# Nanobody design against a DUF2218 domain-containing protein

The target is a DUF2218 domain-containing protein from a Solirubrobacterales bacterium.

Target sequence: MTQITSRAEVTTDKPVAYMRQLCKHFGHKVDASFGDDTGYMQFDFGRCDLHANNGTLTLDVSAADAESHVRMERVIGSHLERFGRRDELSVAWQG

Starting nanobody (numbered sequentially along the chain): QVQLVETGGGLVQAGGSLRLSCAASGNTSSIDSMGWYRQAPGKQRELVAAIYSGGLTDYADSVQGRFTISRDNAKNAVYLQMNSLTPEDTAVYFCNARVVNLGLGFSEKDYWGQGTQVTVSS

In silico complex, binder last:
């Protein structure tokens, strides 16, 4: 099955902290986990893989259909932007 | 549906303290965050403090260090401890709960309380 994918690269001084917050937040609802610089969140309708590098949090979302893919982008993007309000984070998806 | 009831508002002199409480009822299992917003006459409603289900807190710059948000998960309640109040804190304070449904037909919805008046006199 072909997955529909997109990526966001979010510039931040705190990529590990934001990765951990996303995974901890959703870990109450879905299978989510993180290590030192990688993490994932597995939803019923899609998946997000996270990579925290110096100065960048990379988000890779995937889903089986277009509706689920848009849903993944909206869920992940909105939460990260809210968590990063003070840092004025903006999430832009490139497919 | 989520219902929110605020208590604890009132009149206080500058330098004083108040504690606001907000209890959530109804379908609370999907609450993603709770928080407090305020609106002064002639101004837009603005964030005061938020607390997420994972425990992260966020504060407006103007209240940082003076206000503390906390949560009682057993009661589905949040509290706002307001210290060192100034007349600029005078506003109607609204409890907010943001519900995120991750099921079929993803949705986000904000629920609001009726508001409680906080008045800080000089």

All structures and binding outcomes here are computed estimates, and none has been measured.

## Design 1: D58Q and G103D

In the starting nanobody, the first parent, D58 in CDR2 forms a salt bridge with target R85, and G103 in CDR3 grazes target R71.

The pair is predicted to impair binding and is dropped. No reliable bound structure emerges. Glutamine cannot supply the charge for the salt bridge, though aspartate could also restrict the loop at 103.

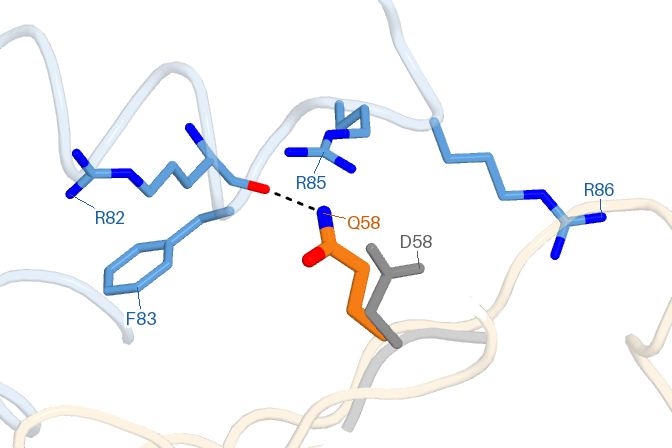
D58Q near target R85 and R86, with the old side chain in gray, the new one in orange and target residues in blue. Dashes in these pictures mark polar contacts in a single prediction; the text follows the consensus of the predictions, so the two can differ.

## Design 2: L56R and Y59W

Both sites are in CDR2. L56 rests against target Q21 and F83, while Y59 hydrogen-bonds through its backbone to target R85 and R86.

Predicted binding is greatly reduced, so the parent stays. The binding mode becomes uncertain. Arginine probably suits this already positive surface poorly, and tryptophan's bulk might displace the backbone at 59.

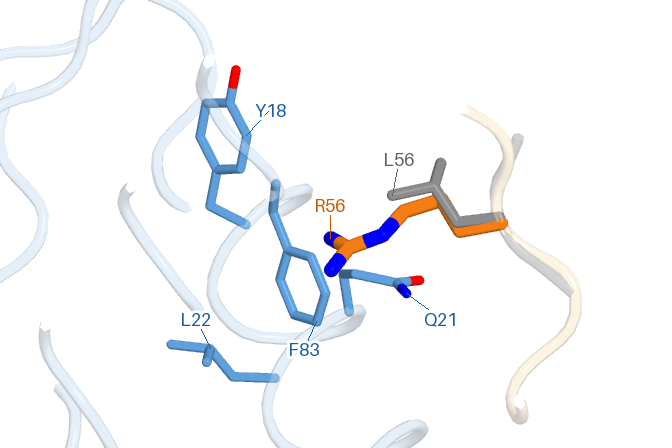
L56R near target Q21 and F83, with the two designs superimposed.

## Design 3: R98F and F106Y

In CDR3, R98 presses against target R82, putting like charges close together. F106 lies across target R71, R74 and V75.

This design is a far better predicted binder and becomes the parent. F98 packs against target H79 and R82, while Y106 keeps the same partners. Nanobody Y37 gains a hydrogen bond to target R85 and S53 engages target H25 more closely, although L56 and L102 lose some packing.

Swapping a repelled charge for a ring that can lie against arginine is the likeliest explanation, but the tyrosine may contribute too.

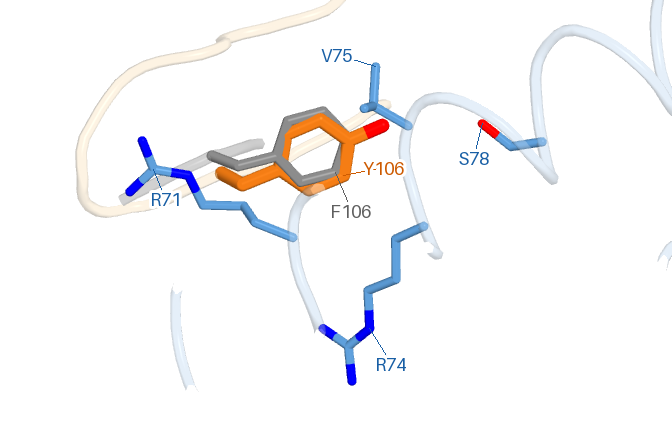
F106Y beside target R71, R74, V75 and S78.

## Design 4: N96Q and F98D

The parent's N96, in CDR3, hydrogen-bonds to target R82. Nearby, F98 covers target H79 and R82.

The design is predicted to bind much more weakly and is discarded. It cannot be placed reliably on the target. Aspartate complements arginine's charge but offers little packing surface, and the longer glutamine may miss the hydrogen bond.

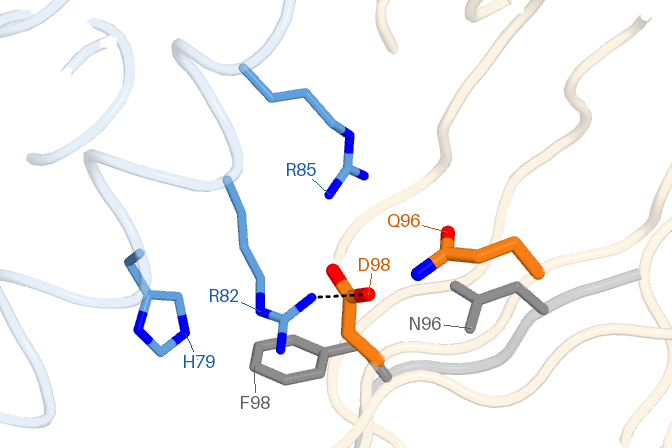
N96Q and F98D near target H79, R82 and R85.

## Design 5: D58E and F98V

In this parent, D58 makes its salt bridge with target R86. F98 contacts target H79 and R82.

By the score, the result is far inferior, and the parent stands. The model finds no convincing complex. Valine is hydrophobic but may be too short to stand in for the ring, while glutamate keeps the charge at a different reach.

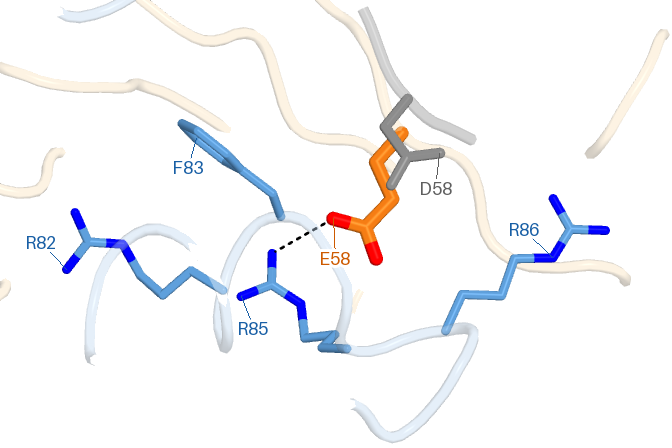
D58E near target R82, R85 and R86.

## Design 6: Y52N and Y106F

Y52 in CDR2 packs against target H25 and F83. Y106, which returns to its original residue, spans target R71, R74 and V75.

Predicted binding falls sharply, and neither replacement is kept. The bound arrangement is unresolved. Phenylalanine at 106 makes those same contacts in the starting design, so losing the ring at 52 is the stronger suspect.

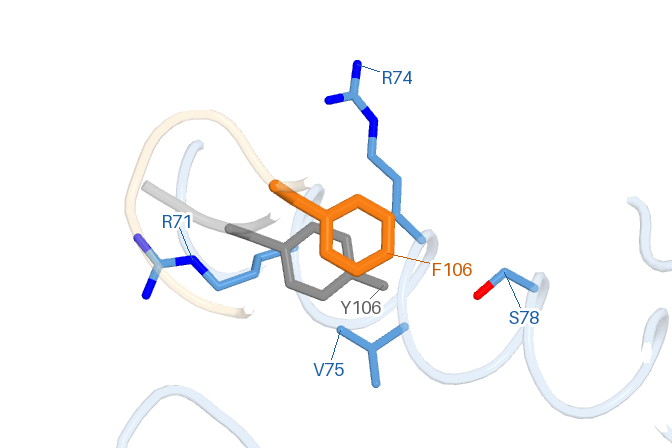
Y106F beside target R71, R74 and V75.

## Design 7: L102F and Y106V

These CDR3 residues share a partner: L102 touches target F45 and V75, and Y106 touches target R71, R74 and V75.

This is a much poorer predicted binder, so the parent remains. No dependable structure shows the new contacts. Phenylalanine may crowd the hydrophobic spot that leucine occupies, and valine probably covers too little of the neighboring helix.

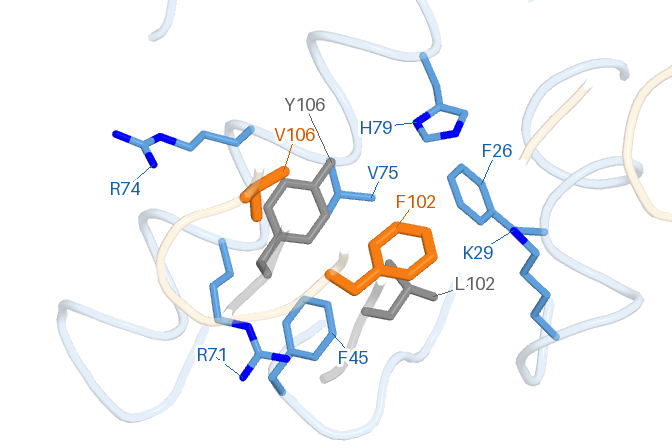
L102F and Y106V near target F45, R71, R74 and V75.

## Design 8: Y52R and L102F

Y52 lies against target H25 and F83, and L102 against target F45 and V75.

The combination is predicted to impair binding severely and is set aside. Its placement is again uncertain. Arginine at 52 brings positive charge toward target R82, which could be repulsive. L102F is a recurring suspect, but it is never tested alone.

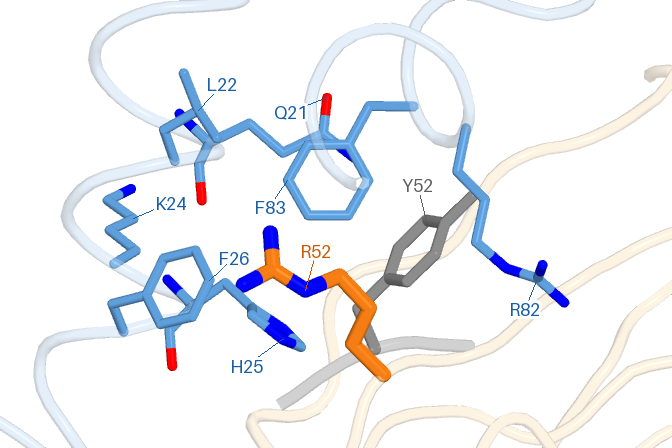
Y52R near target H25, R82 and F83, with the two designs superimposed.

## Design 9: L104Y and Y106I

L104 in CDR3 only brushes target E67 and R71, whereas Y106 packs against target R71, R74 and V75.

Predicted binding is strongly reduced, and the parent is retained. There is no trustworthy model of the complex. Like valine, isoleucine lacks a flat face to lay against the arginines, which may matter here. The effect of tyrosine at 104 cannot be separated out.

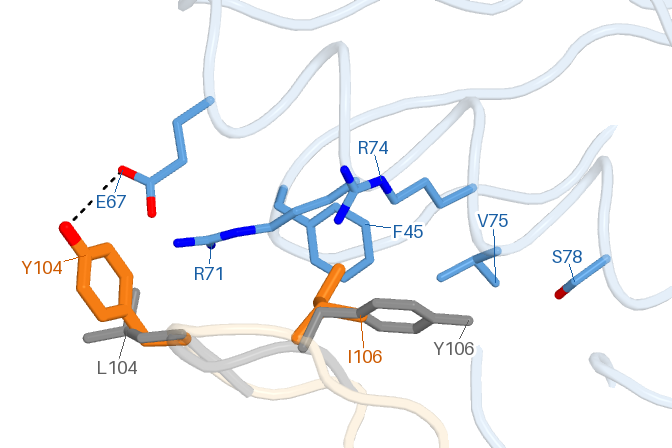
L104Y and Y106I near target E67, R71, R74 and V75.

## Design 10: D32L and D110E

D32 in CDR1 hydrogen-bonds to target H25 and H79, packs against H79 and forms a salt bridge with target K29. D110 in CDR3 pairs with target R82.

The design is far inferior by the score and goes no further. It has no well-defined binding mode. Leucine can make none of D32's polar side-chain interactions, which seems more disruptive than lengthening the acid at 110.

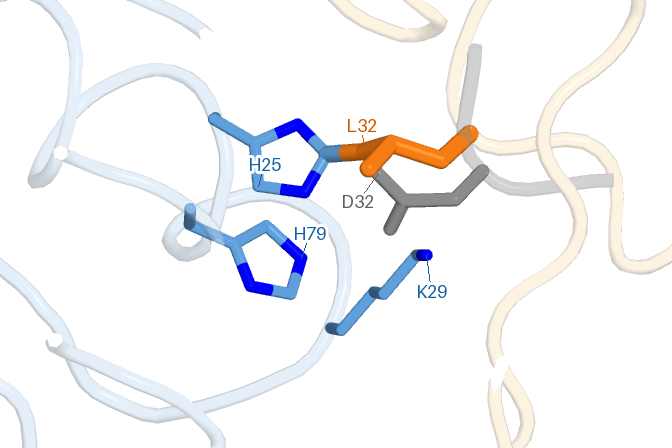
D32L among target H25, K29 and H79.

## Design 11: L56F and G103F

L56 now rests against target Q21 and K24. G103 makes a backbone hydrogen bond to target R71.

Predicted binding is improved, and this becomes the parent. F56 keeps both partners, while F103 only skims target D44. Nanobody D58 adds packing against target R86, and S53 loses its backbone bond to target H25 and its contact with target H28.

The larger ring at 56 may cover the glutamine and lysine side chains better, but the contacts do not clearly explain the gain.

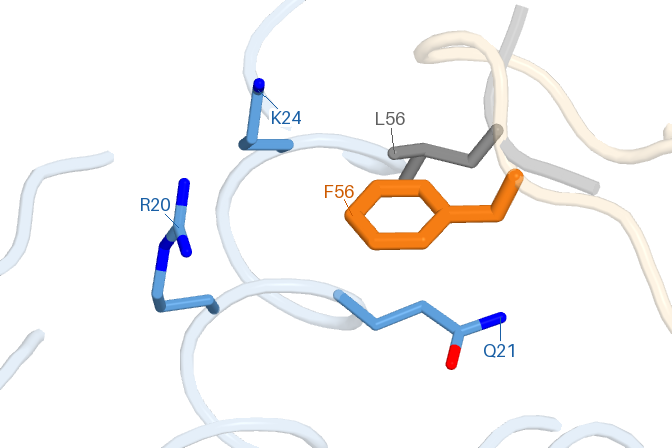
L56F beside target R20, Q21 and K24.

## Design 12: G105V and K109E

Both CDR3 sites are peripheral. G105 grazes target R71, and K109 has no consistent partner on the target.

This design is predicted to bind more weakly, so it is not adopted. Neither new side chain holds a lasting contact, although nanobody L104 gains a backbone hydrogen bond to target R71. The contacts leave the decline unexplained. Added negative charge evidently guarantees nothing, even against this positive surface.

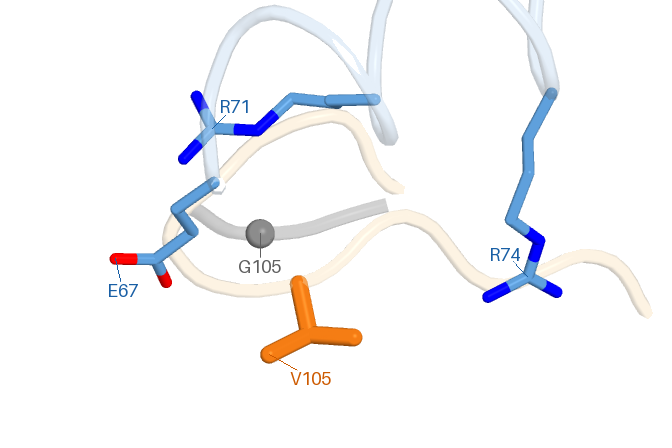
G105V near target E67, R71 and R74.

## Design 13: D58I and L102I

D58 both packs against target R86 and forms a salt bridge with it. L102 sits against target F43 and V75 in this parent.

The result is a far poorer predicted binder and is dropped. No clear docking arrangement is found. Isoleucine at 58 removes the charge pairing, and at 102 its branch close to the backbone may fit less well than leucine's.

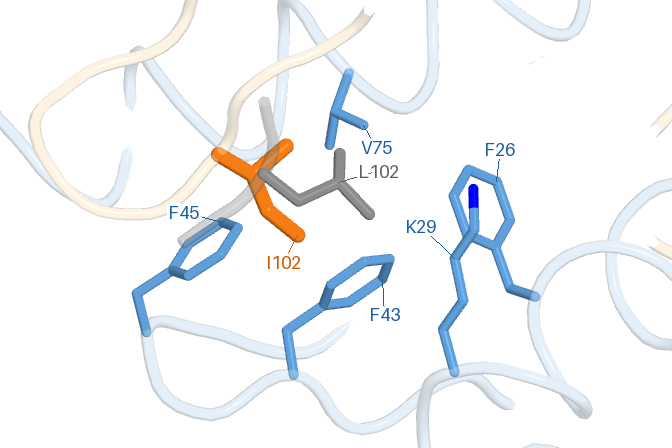
L102I near target F43, F45 and V75.

## Design 14: Y52K and F98L

Y52 contacts target F83 and hydrogen-bonds to target R85. F98 lies against target R82.

These replacements are predicted to impair binding greatly, leaving the parent in place. The complex cannot be modelled with confidence. Two aromatic rings disappear together, and lysine adds a positive charge near the target's arginines. Any of these could be responsible.

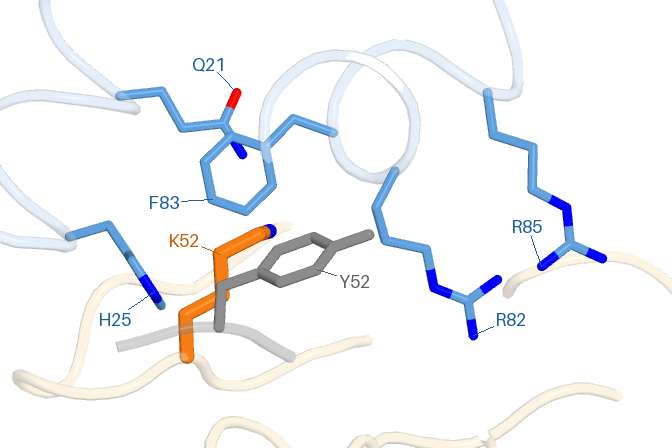
Y52K near target R82, F83 and R85.

## Design 15: D32T and G54H

D32 bonds to target H25, K29 and H79. G54 in CDR2 makes only glancing contact with target K24 and H28.

Predicted binding is much reduced, and the pair is abandoned. The nanobody's position is uncertain. Threonine is uncharged and may be too short to link D32's partners, while histidine could crowd the turn at 54.

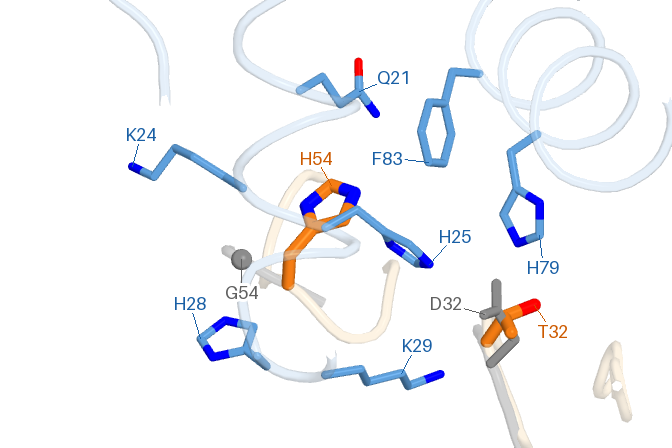
D32T and G54H near target K24, H25, H28, K29 and H79, with the two designs superimposed.

## Design 16: Y52T and G105S

Y52 packs against target F83 and hydrogen-bonds to target R85, while G105 lightly touches target R71.

The design is predicted to bind far more weakly, and the parent stays. No credible bound structure results. Threonine probably cannot reach both of tyrosine's partners, though serine might also alter the CDR3 loop.

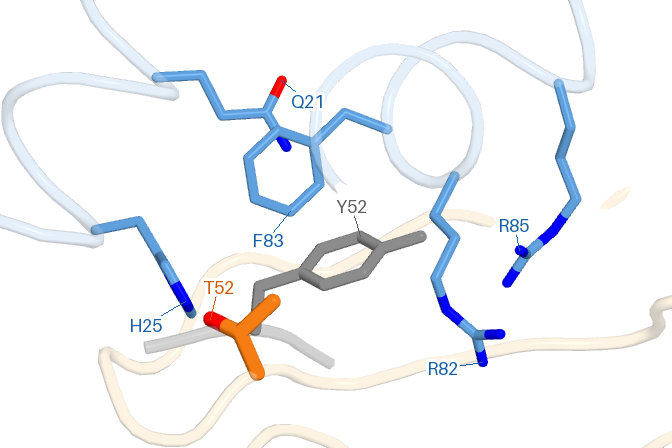
Y52T near target H25, F83 and R85.

## Design 17: L102M and E108H

L102 contacts target F43 and V75. Further along CDR3, E108 hydrogen-bonds to target S78.

By the score this is far inferior, so neither replacement is carried forward. M102 packs against target F26 and V75, but H108 finds no stable partner. Nanobody Y106 trades target R71 for S78, and D58 loses its packing against target R86.

The missing hydrogen bond at 108 is a plausible cause, along with the altered fit at 102.

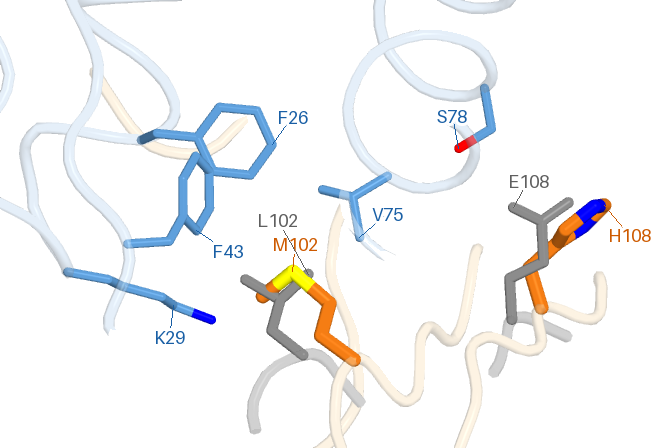
L102M and E108H near target F26, F43, V75 and S78.

## Design 18: L104P and G105V

L104 has no persistent target contact in this parent, and G105 just reaches target R71.

The pair is predicted to improve binding and becomes the parent. The backbone of P104 hydrogen-bonds to target R71, which V105 only grazes. Nanobody F103 now packs against that arginine, while Y106 lets go of it.

Proline may stiffen the loop in a useful shape. G105V also appears in design 12, where predicted binding falls, so its value may depend on the accompanying replacement.

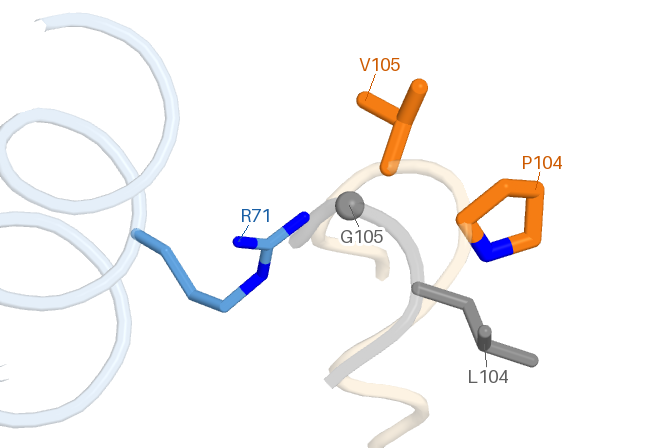
L104P and G105V beside target R71, with the two designs superimposed.

## Design 19: D32Q and Y52D

D32 hydrogen-bonds to target H25 and H79 and forms a salt bridge with target K29. Y52 rests against target F83.

Predicted binding is reduced, and the parent is kept. Q32 hydrogen-bonds to the same target residues but lacks the salt bridge. D52 still touches target F83 and adds a hydrogen bond to target Q21. Nanobody L47 and Y106 gain contacts with target R86 and the backbone of target R74, respectively.

These additions apparently do not make up for the lost charge pairing, the lost ring, or both.

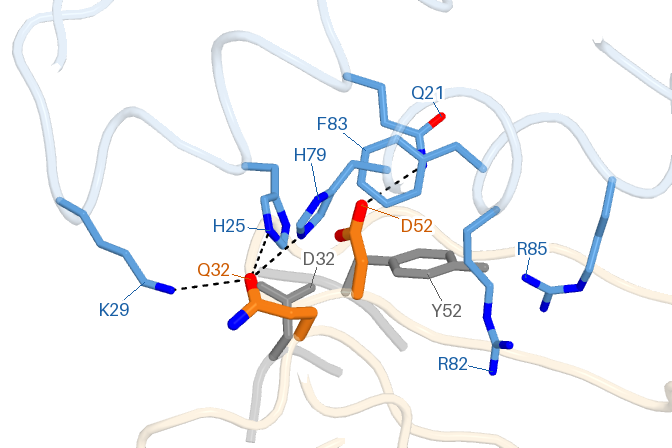
D32Q and Y52D near target Q21, H25, K29, H79 and F83.

## What the predictions favor

Design 18 is the best overall, a far better predicted binder than the start, with a confidently modelled interface. It carries L56F, R98F, G103F, L104P, G105V and F106Y.

Final sequence: QVQLVETGGGLVQAGGSLRLSCAASGNTSSIDSMGWYRQAPGKQRELVAAIYSGGFTDYADSVQGRFTISRDNAKNAVYLQMNSLTPEDTAVYFCNAFVVNLFPVYSEKDYWGQGTQVTVSS

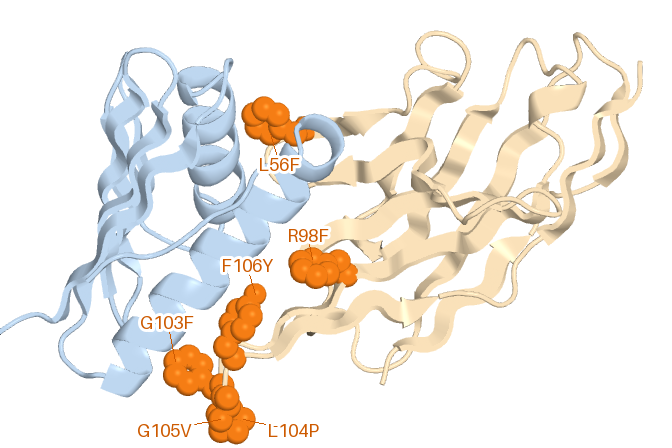
The final complex, with the target in pale blue, the nanobody in pale orange and the replaced side chains as orange spheres.

The target presents a largely helical, arginine-rich face. Replacements are only tested in pairs, so the preferences at individual positions are inferences.

The predictions favor acids with specific partners: nanobody D32 among target H25, K29 and H79, D58 and framework D61 at target R86, E108 at target S78, and D110 at target R82. Hydrogen bonds from nanobody Y37, S53 and N96 to target R85, H25 and R82, respectively, support them.

They also favor aromatic rings: nanobody Y52 against target F83, F56 against Q21 and K24, F98 against R82, F103 against F45 and R71, and Y106 against R74 and V75. Leucine is preferred at nanobody 102, beside target F45 and V75, with P104 and V105 continuing the loop past target R71.

The changes to avoid, by these predictions, are positive charge at nanobody 52, 56 or 98, non-aromatic side chains at 52, 98 or 106, and loss of the acids at 32, 58 or 108. Even conservative replacements at 58 and 102 appear only in poorer predicted binders, suggesting that shape and reach matter alongside charge and hydrophobicity.